The target is large ribosomal subunit protein uL24.

Target sequence: MSEKPRKQRKKRENASHHRKRKIMSSNLSEELRDEYGTRSLPVREGDEVEIMRGQFKGYVNKVAEVDRRNEKIYVEKVTVEKADESKEPYGIHPSNLKITDLDLSDPWRKEKVENIAEEEGS

Starting nanobody sequence: EVQLVESGGGLVQPGRSLTLSCAASGSKISGYEMGWYRQAPGKQRELVAAIIGLVGQYADSVKGRFTISRDNAKNSIYLQMNSLRPEDTALYYCARDDGSSNDPDYWGQGTQVTVSS

Predicted starting complex, target first:
């Protein structure tokens, strides 16, 4: 129960009549959840993800781009054909992705996710 | 070890159809791009069709005539080839691509398709 009041206060502060940015988090694979003790993390370029829904369901590749403004994540090689037969990247909502491997080349992100694992004690 | 085994090739008359199959063993194909390539004598190997998830992409020369499909439960992909032409004569290869390079990481041995009257 101790965490619910904090979540309610943050939600009220964030809902102060303005939504500037969406959280671009996706669920972690079972292995990653066991390793880091959290269910989800913000998606980064270079993360490996599995597509969970739609016409590309099951495909696994790296994240090429994160578009926070439009809430779209672009996965390598995942494209659709336009009417003129050219190809364009197919944007996927974070809720339809599962992170299967983390890109920890950014030291700040690495420290942050490792701190989560230490707090969970696993 | 990963093995890809093609079947279904043969000699057919122009205008007829064939279905190629590729069965994988040693690893599941789910999560991978899979493809069909072909090589005619004296020519470079070329991509014919590729499939990511359920979405097929095709070389211009086969669009509207060929259809790639996959069945992850049977660990297999297929190529339905309709309205075959003599220029479709080639050795057809199944391939798996893990997305890490420009080249597939595993290839089958190939199955011969010959279209001739």
């Amino acid at each position: 129960m101790s965490e619910k009041p904090r979540k309610q206060r943050k939600k009220r502060e964030n809902a102060s009549h303005h939504r500037k940015r969406k959280i671009m988090s996706s669920n972690l694979s079972e292995e990653l959840r066991d390793e880091y003790g959290t269910r989800s993390l913000p998606v980064r370029e270079g993360d490996e993800v599995e597509i969970m829904r739609g016409q590309f369901k099951g495909y696994v590749n790296k994240v090429a781009e994160v578009d926070r403004r439009n809430e779209k994540i672009y996965v390598e090689k995942v494209t659709v054909e336009k009417a003129d037969e050219s190809k364009e990247p197919y944007g996927i909502h974070p809720s339809n992705l599962k992170i299967t491997d983390l890109d920890l080349s950014d030291p700040w992100r690495k420290e942050k996710v490792e701190n989560i694992a230490e707090e969970e004690g696993s | 070890e990963v093995q890809l085994v093609e079947s279904g090739g043969g000699l057919v008359q122009p205008g007829r159809s064939l279905t190629l199959s590729c069965a994988a063993s040693g690893s599941k194909i789910s999560g991978y791009e899979m493809g069909w390539y072909r090589q005619a004598p004296g020519k470079q190997r070329e991509l014919v069709a590729a499939i990511i998830g359920l979405v097929g992409q095709y070389a211009d020369s086969v669009k509207g005539r060929f259809t790639i499909s996959r069945d992850n439960a049977k660990n297999s992909i297929y190529l339905q080839m309709n309205s075959l032409r003599p220029e479709d004569t080639a050795l057809y290869y199944c391939a798996r691509d893990d997305g890490s390079s420009n080249d597939p990481d595993y290839w089958g041995q190939g199955t011969q398709v010959t279209v001739s009257s």

All structures here are modelled, and every effect on binding is a prediction rather than a measurement.

The first candidate pairs G53Y and L54Y in the binder's CDR2 (numbering is sequential along each chain). Placed in the starting design, they shift predicted binding unfavorably. Beforehand, Gly53 lightly touches target Gln55, Phe56, Lys57 and Tyr59, while Leu54 makes a backbone-to-backbone hydrogen bond with target Gln55. With the tyrosines, the binder cannot be placed reliably, perhaps because the rings crowd a close-fitting loop. The starting design remains the running best.

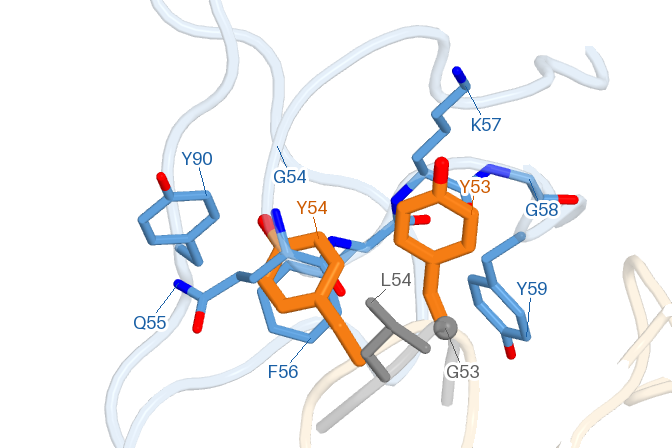
G53Y and L54Y laid onto the earlier pose near target Gln55, Phe56 and Tyr59, with old side chains gray, new ones orange and target residues blue. Throughout, dashed lines are the polar contacts of just the one model drawn; some don't hold up in repeat predictions, and the text doesn't count them.

For the S30L and G99R candidate, predicted affinity rises. In CDR1, Leu30 rests against target Gly58, which serine only brushed. In CDR3, Gly99 scarcely reached the target, whereas Arg99 hydrogen-bonds to the backbone of target Val60 and lies against Val60 and Asn61. These additions seem to outweigh the loss of binder Gly31's backbone bond to target Gly58, though neither mutation can be credited alone. Both enter the running best.

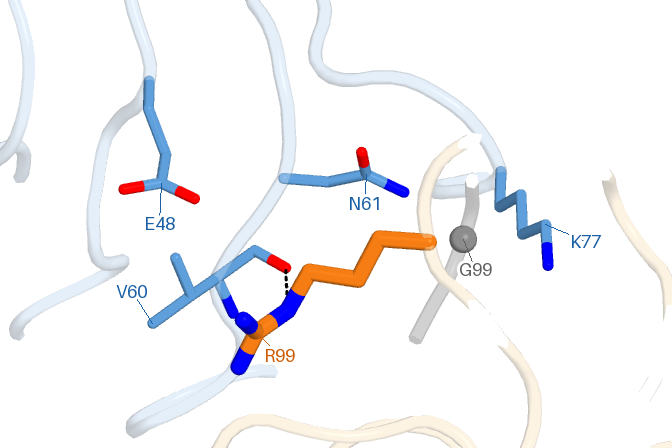
G99R with target Glu48, Val60, Asn61 and Lys77.

The computed result for L30S with D98R is tighter binding. Restoring Ser30 gives up the leucine's packing against target Gly58. Meanwhile Asp98, which had no consistent partner, becomes an arginine whose backbone hydrogen-bonds to target Lys77. Since that bond uses the main chain, the gain may reflect how the loop sits more than its new charge. Both mutations carry forward.

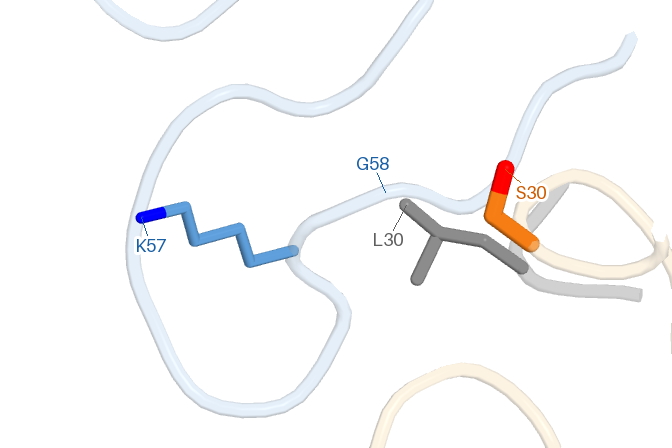
L30S beside target Lys57 and Gly58.

Q57E with R99Y is a predicted loss for binding. Binder position 57 trades a hydrogen bond with target Lys87 for a salt bridge. Tyr99 packs against and hydrogen-bonds to target Glu48, but the arginine's contacts with target Val60 are gone. Exposed salt bridges often add little because water competes for both partners, so the new contacts may not repay the old ones. The running best is unchanged.

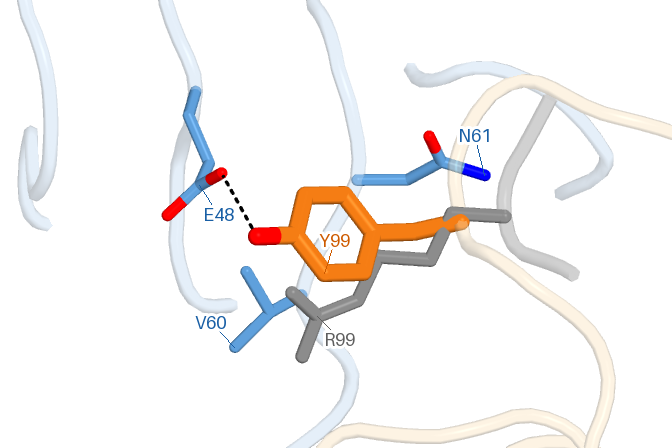
R99Y with target Glu48, Val60 and Asn61.

The prediction for Y32W with G53E is a setback. Trp32 only grazes target Tyr59, as the original tyrosine did. Glu53 presses against target Phe56, Gly58 and Tyr59, where glycine made only faint contact with this stretch. More contact need not help: tucking a carboxylate against aromatic rings may strip away its water without supplying a partner. Neither mutation is kept.

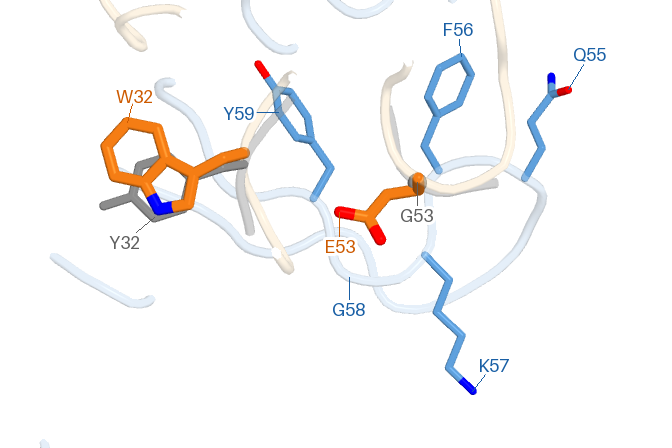
G53E and Y32W along the target stretch from Gln55 to Tyr59.

S30F and G31F, applied to this binder, yield much looser predicted binding. Phe30 lies against target Gly58, which serine only skimmed, and Phe31 adds packing to its existing backbone bond with target Val60. Binder Gln57 and Ser100 also gain hydrogen bonds to target Thr79 and Asn61, respectively. However, binder Arg99 loses its bond to the Val60 backbone, suggesting that the rings displace something more valuable than they add. The pair is dropped.

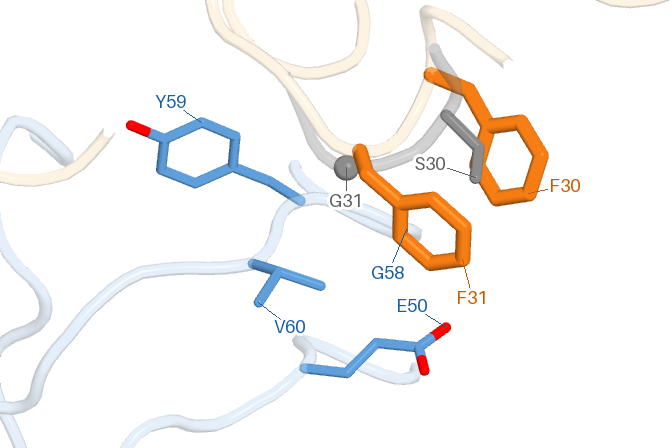
G31F and S30F with target Glu50, Gly58, Tyr59 and Val60.

R99E, when placed in the running best, shifts modelled binding unfavorably. The arginine's hydrogen bond and packing at target Val60 disappear, and the glutamate sits near the negative charge of target Glu48. This single mutation shows that arginine is preferred to glutamate here, probably because it can donate hydrogen bonds and suits an acidic neighbor. Arg99 stays.

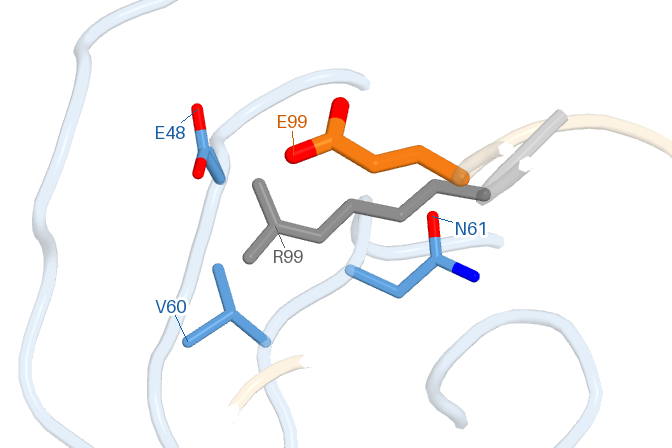
R99E with target Glu48, Val60 and Asn61.

For the I52W candidate, predicted affinity falls sharply relative to the running best. Binder Ile52 nestles against target Phe56, Tyr59 and Lys77, whose rings and long hydrocarbon stem suit a compact nonpolar side chain. Tryptophan leaves the model without a dependable binding arrangement. It is likely too large for the space, and isoleucine is retained.

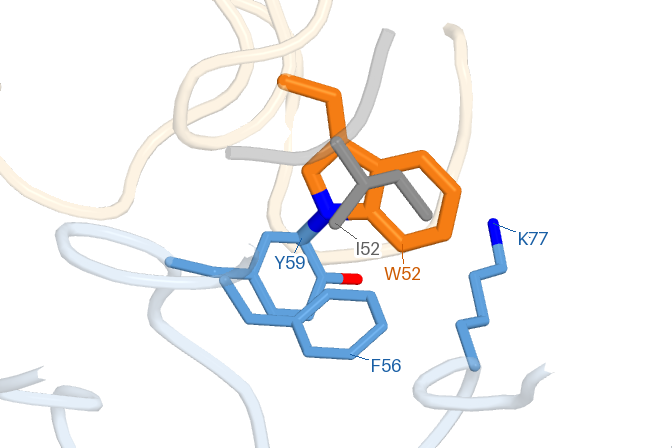
I52W with target Phe56, Tyr59 and Lys77.

The computed result for N102S is essentially unaltered binding. Binder Asn102 hydrogen-bonds to target Lys77, while the shorter serine hardly reaches it. That bond appears dispensable, possibly because the lysine has other partners, including binder Glu33. The running best keeps Asn102.

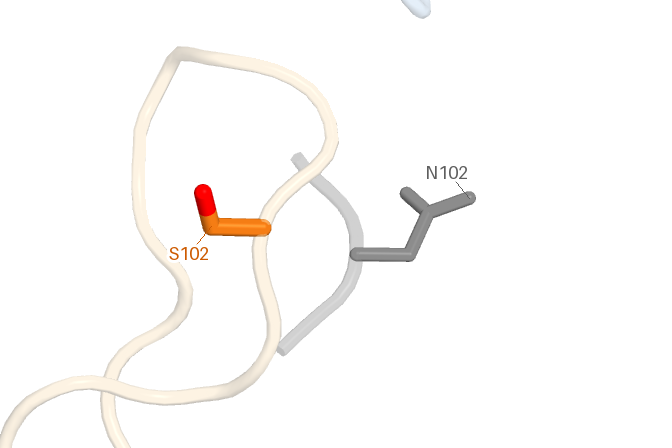
N102S with the old binder laid onto the new pose and no target residue close enough to draw.

Y32M with R99W is a large predicted loss for binding. Tyr32 had only a glancing contact with target Tyr59, while Arg99 was bonded to and packed against target Val60. No trustworthy placement emerges for the candidate, so its new contacts are unknown. A rigid tryptophan may be a poor substitute for flexible arginine, but the methionine could contribute too. Neither is adopted.

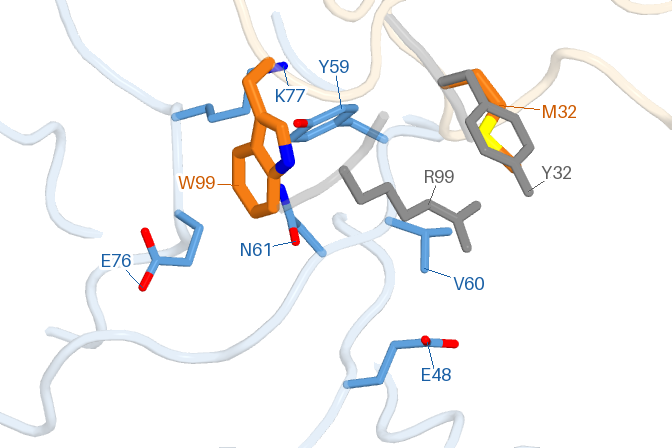
R99W and Y32M laid onto the earlier pose near target Glu48, Tyr59, Val60 and Asn61.

Y32T and E33V together amount to a major predicted setback. They replace Tyr32, at the edge of target Tyr59, and Glu33, which forms a salt bridge with target Lys77. The resulting complex is too uncertain to read. Valine cannot pair with a lysine's charge, making the lost bridge a plausible cause, although the mutations are not tested separately. The running best stands.

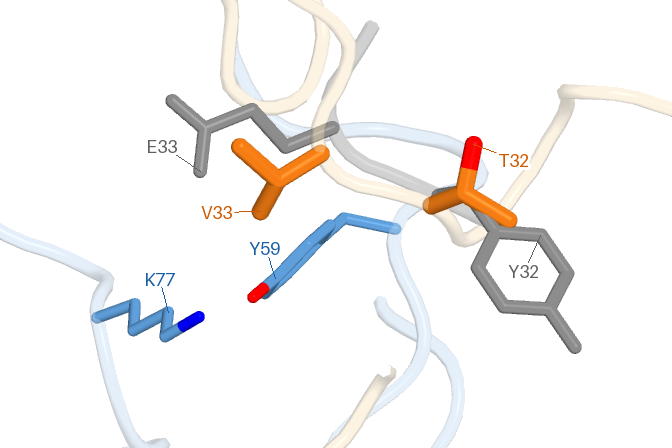
E33V and Y32T with target Tyr59 and Lys77.

Applying D97E and R99E yields a binder predicted to be much looser. Asp97 formed a salt bridge with target Lys77 in the starting design, but now only brushes it, and the longer glutamate does no more. Glu99 again gives up the contacts with target Val60 and approaches the like-charged target Glu48. The drop is larger than for R99E alone, a difference the contacts do not explain. Both mutations are set aside.

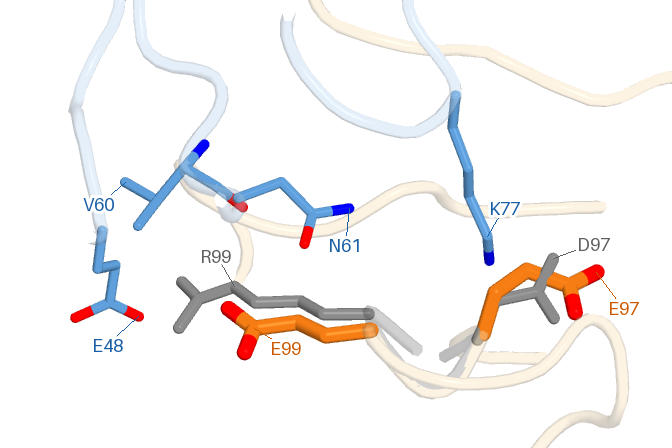
R99E and D97E with target Glu48, Val60, Asn61 and Lys77.

L54A and D97K, placed in the running best, shift predicted binding favorably. Ala54 preserves the leucine's backbone-to-backbone bond with target Gln55, which needs no large side chain. Lys97, like the aspartate, makes only marginal contact with target Lys77. These contacts reveal neither the reason for the gain nor which mutation supplies it. The candidate becomes the running best.

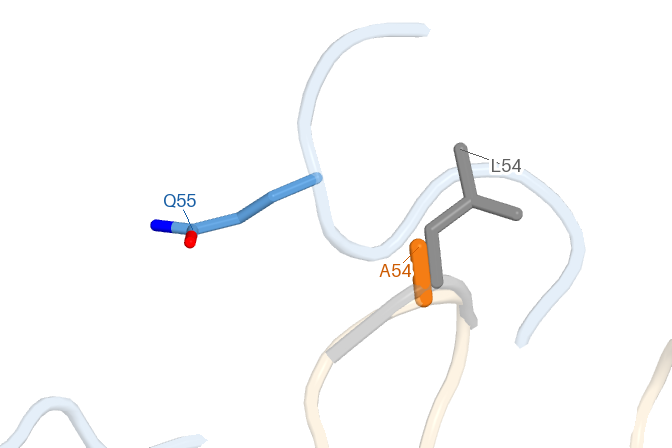
L54A beside target Gln55.

For the R98E candidate, expected affinity stays about level. Arginine and glutamate make the same backbone hydrogen bond to target Lys77. Tolerating a full charge reversal suggests that binder position 98 works mainly through its main chain, in contrast to neighboring position 99. Arg98 remains in place.

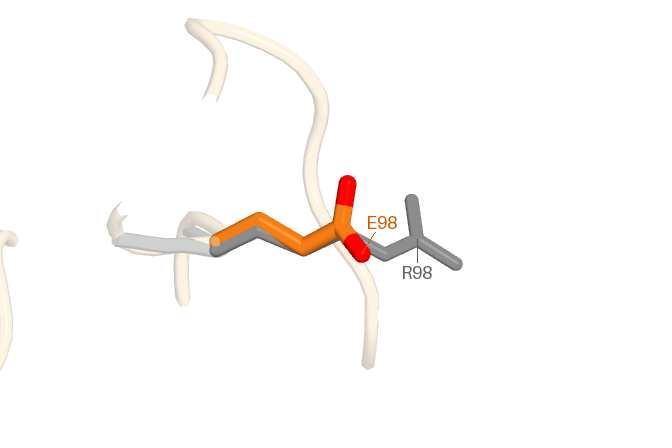
R98E, with no target residue near enough to be shown.

The computed result for Q57R is far weaker binding. Binder Gln57 hydrogen-bonds to target Lys87, and with arginine the model finds no convincing fit. Glutamine can accept a hydrogen bond from lysine, whereas arginine brings extra length and a like charge, either of which could disturb this part of the interface. Gln57 is retained.

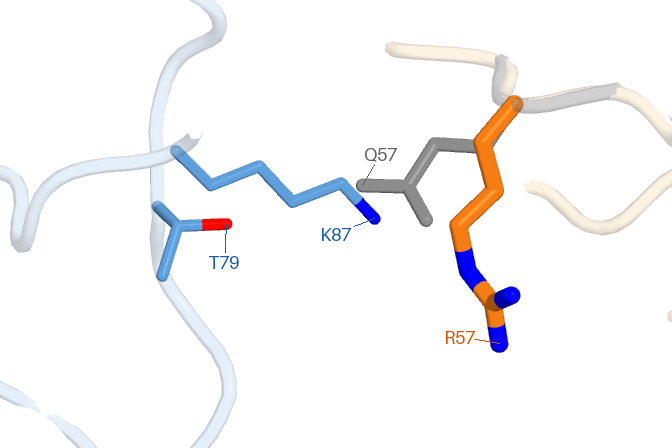
Q57R laid onto the earlier pose near target Thr79 and Lys87.

V55S with R99T is a heavy loss for predicted binding. Binder Val55 sat against target Gln55 and Phe56, while Arg99 both packed against and hydrogen-bonded with target Val60 and Asn61. The candidate has no reliable bound position. Serine offers less nonpolar surface and threonine lacks arginine's reach, so CDR2 and CDR3 may lose their hold together. Neither mutation carries forward.

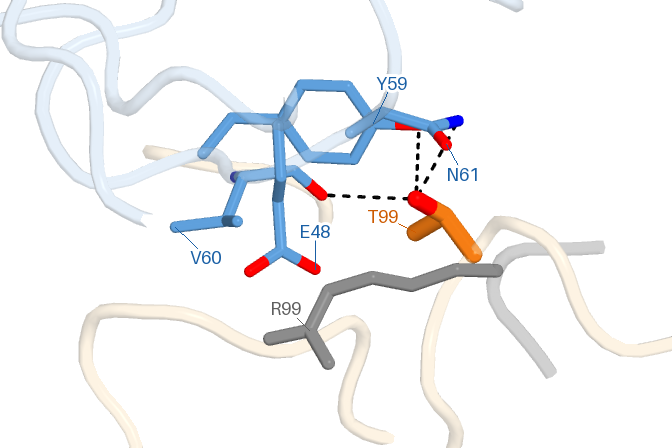
R99T with target Glu48, Tyr59, Val60 and Asn61.

The prediction for K97I is an improvement. Both lysine and isoleucine only skim target Lys77, so direct contacts do not account for it. Removing a positive charge near that lysine might help, or the branched side chain might steady the base of CDR3. Ile97 joins the running best.

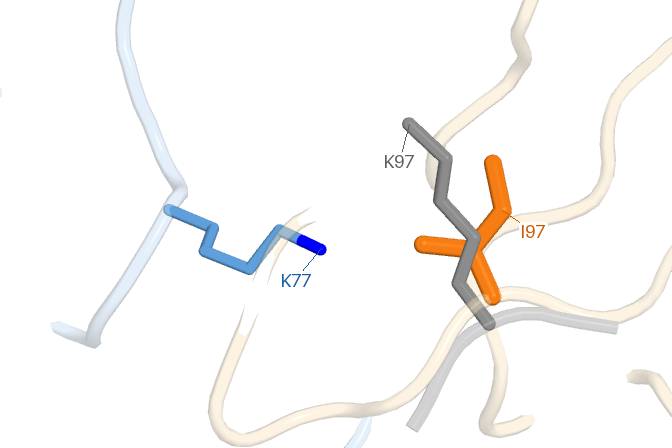
K97I beside target Lys77.

That candidate is the best overall. It differs from the start by L54A, D97I, D98R and G99R, has a confidently modelled interface, and is predicted to bind far better.

Final sequence: EVQLVESGGGLVQPGRSLTLSCAASGSKISGYEMGWYRQAPGKQRELVAAIIGAVGQYADSVKGRFTISRDNAKNSIYLQMNSLRPEDTALYYCARIRRSSNDPDYWGQGTQVTVSS

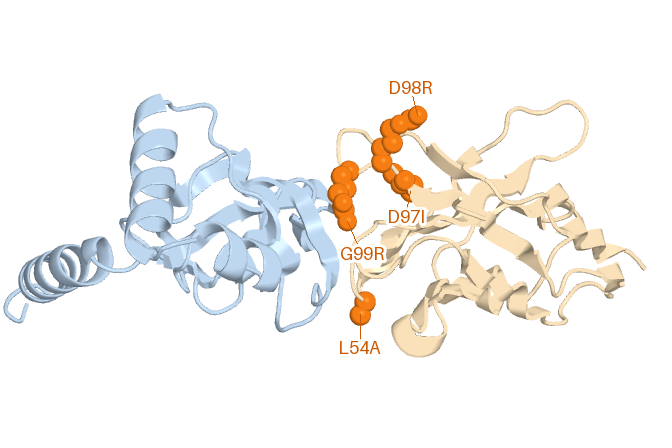
The whole final complex, with the target pale blue, the binder pale orange and the side chains that differ from the start as orange spheres.

Against this target, the predictions favor a binder that fits closely along target Gln55 through Asn61 and offers partners to target Lys77 and Lys87. In CDR2, that means compact nonpolar side chains: Ile52 against target Phe56, Tyr59 and Lys77, and Val55 against target Gln55 and Phe56. Binder Glu33 supplies a negative charge for target Lys77, and binder Gln57 a hydrogen-bond acceptor for target Lys87. At binder position 99, arginine fares best among the residues tried, apparently because it is long and flexible enough to lie along target Val60 and Asn61 and bond to the backbone. The evidence for Val55 and Glu33 is less direct, since each changes only alongside another mutation.

Binder Gly31, Ala54, Arg98 and Ser101 contribute through backbone hydrogen bonds. A small side chain suffices at 54, and 98 accepts glutamate about as well as arginine. Isoleucine is favored over lysine at 97 despite little contact. The binder's framework Lys63 also forms salt bridges with target Glu81 and Glu85, while binder Asp60 sits near the like charge of Glu85, but no candidate tests either position.

The predictions argue against tryptophan at binder position 52, arginine at 57 and glutamate at 99. Paired mutations also counsel against aromatic bulk at 30 and 31 or at 53 and 54, and against trading away Arg99's backbone bond with target Val60, even for new contacts elsewhere.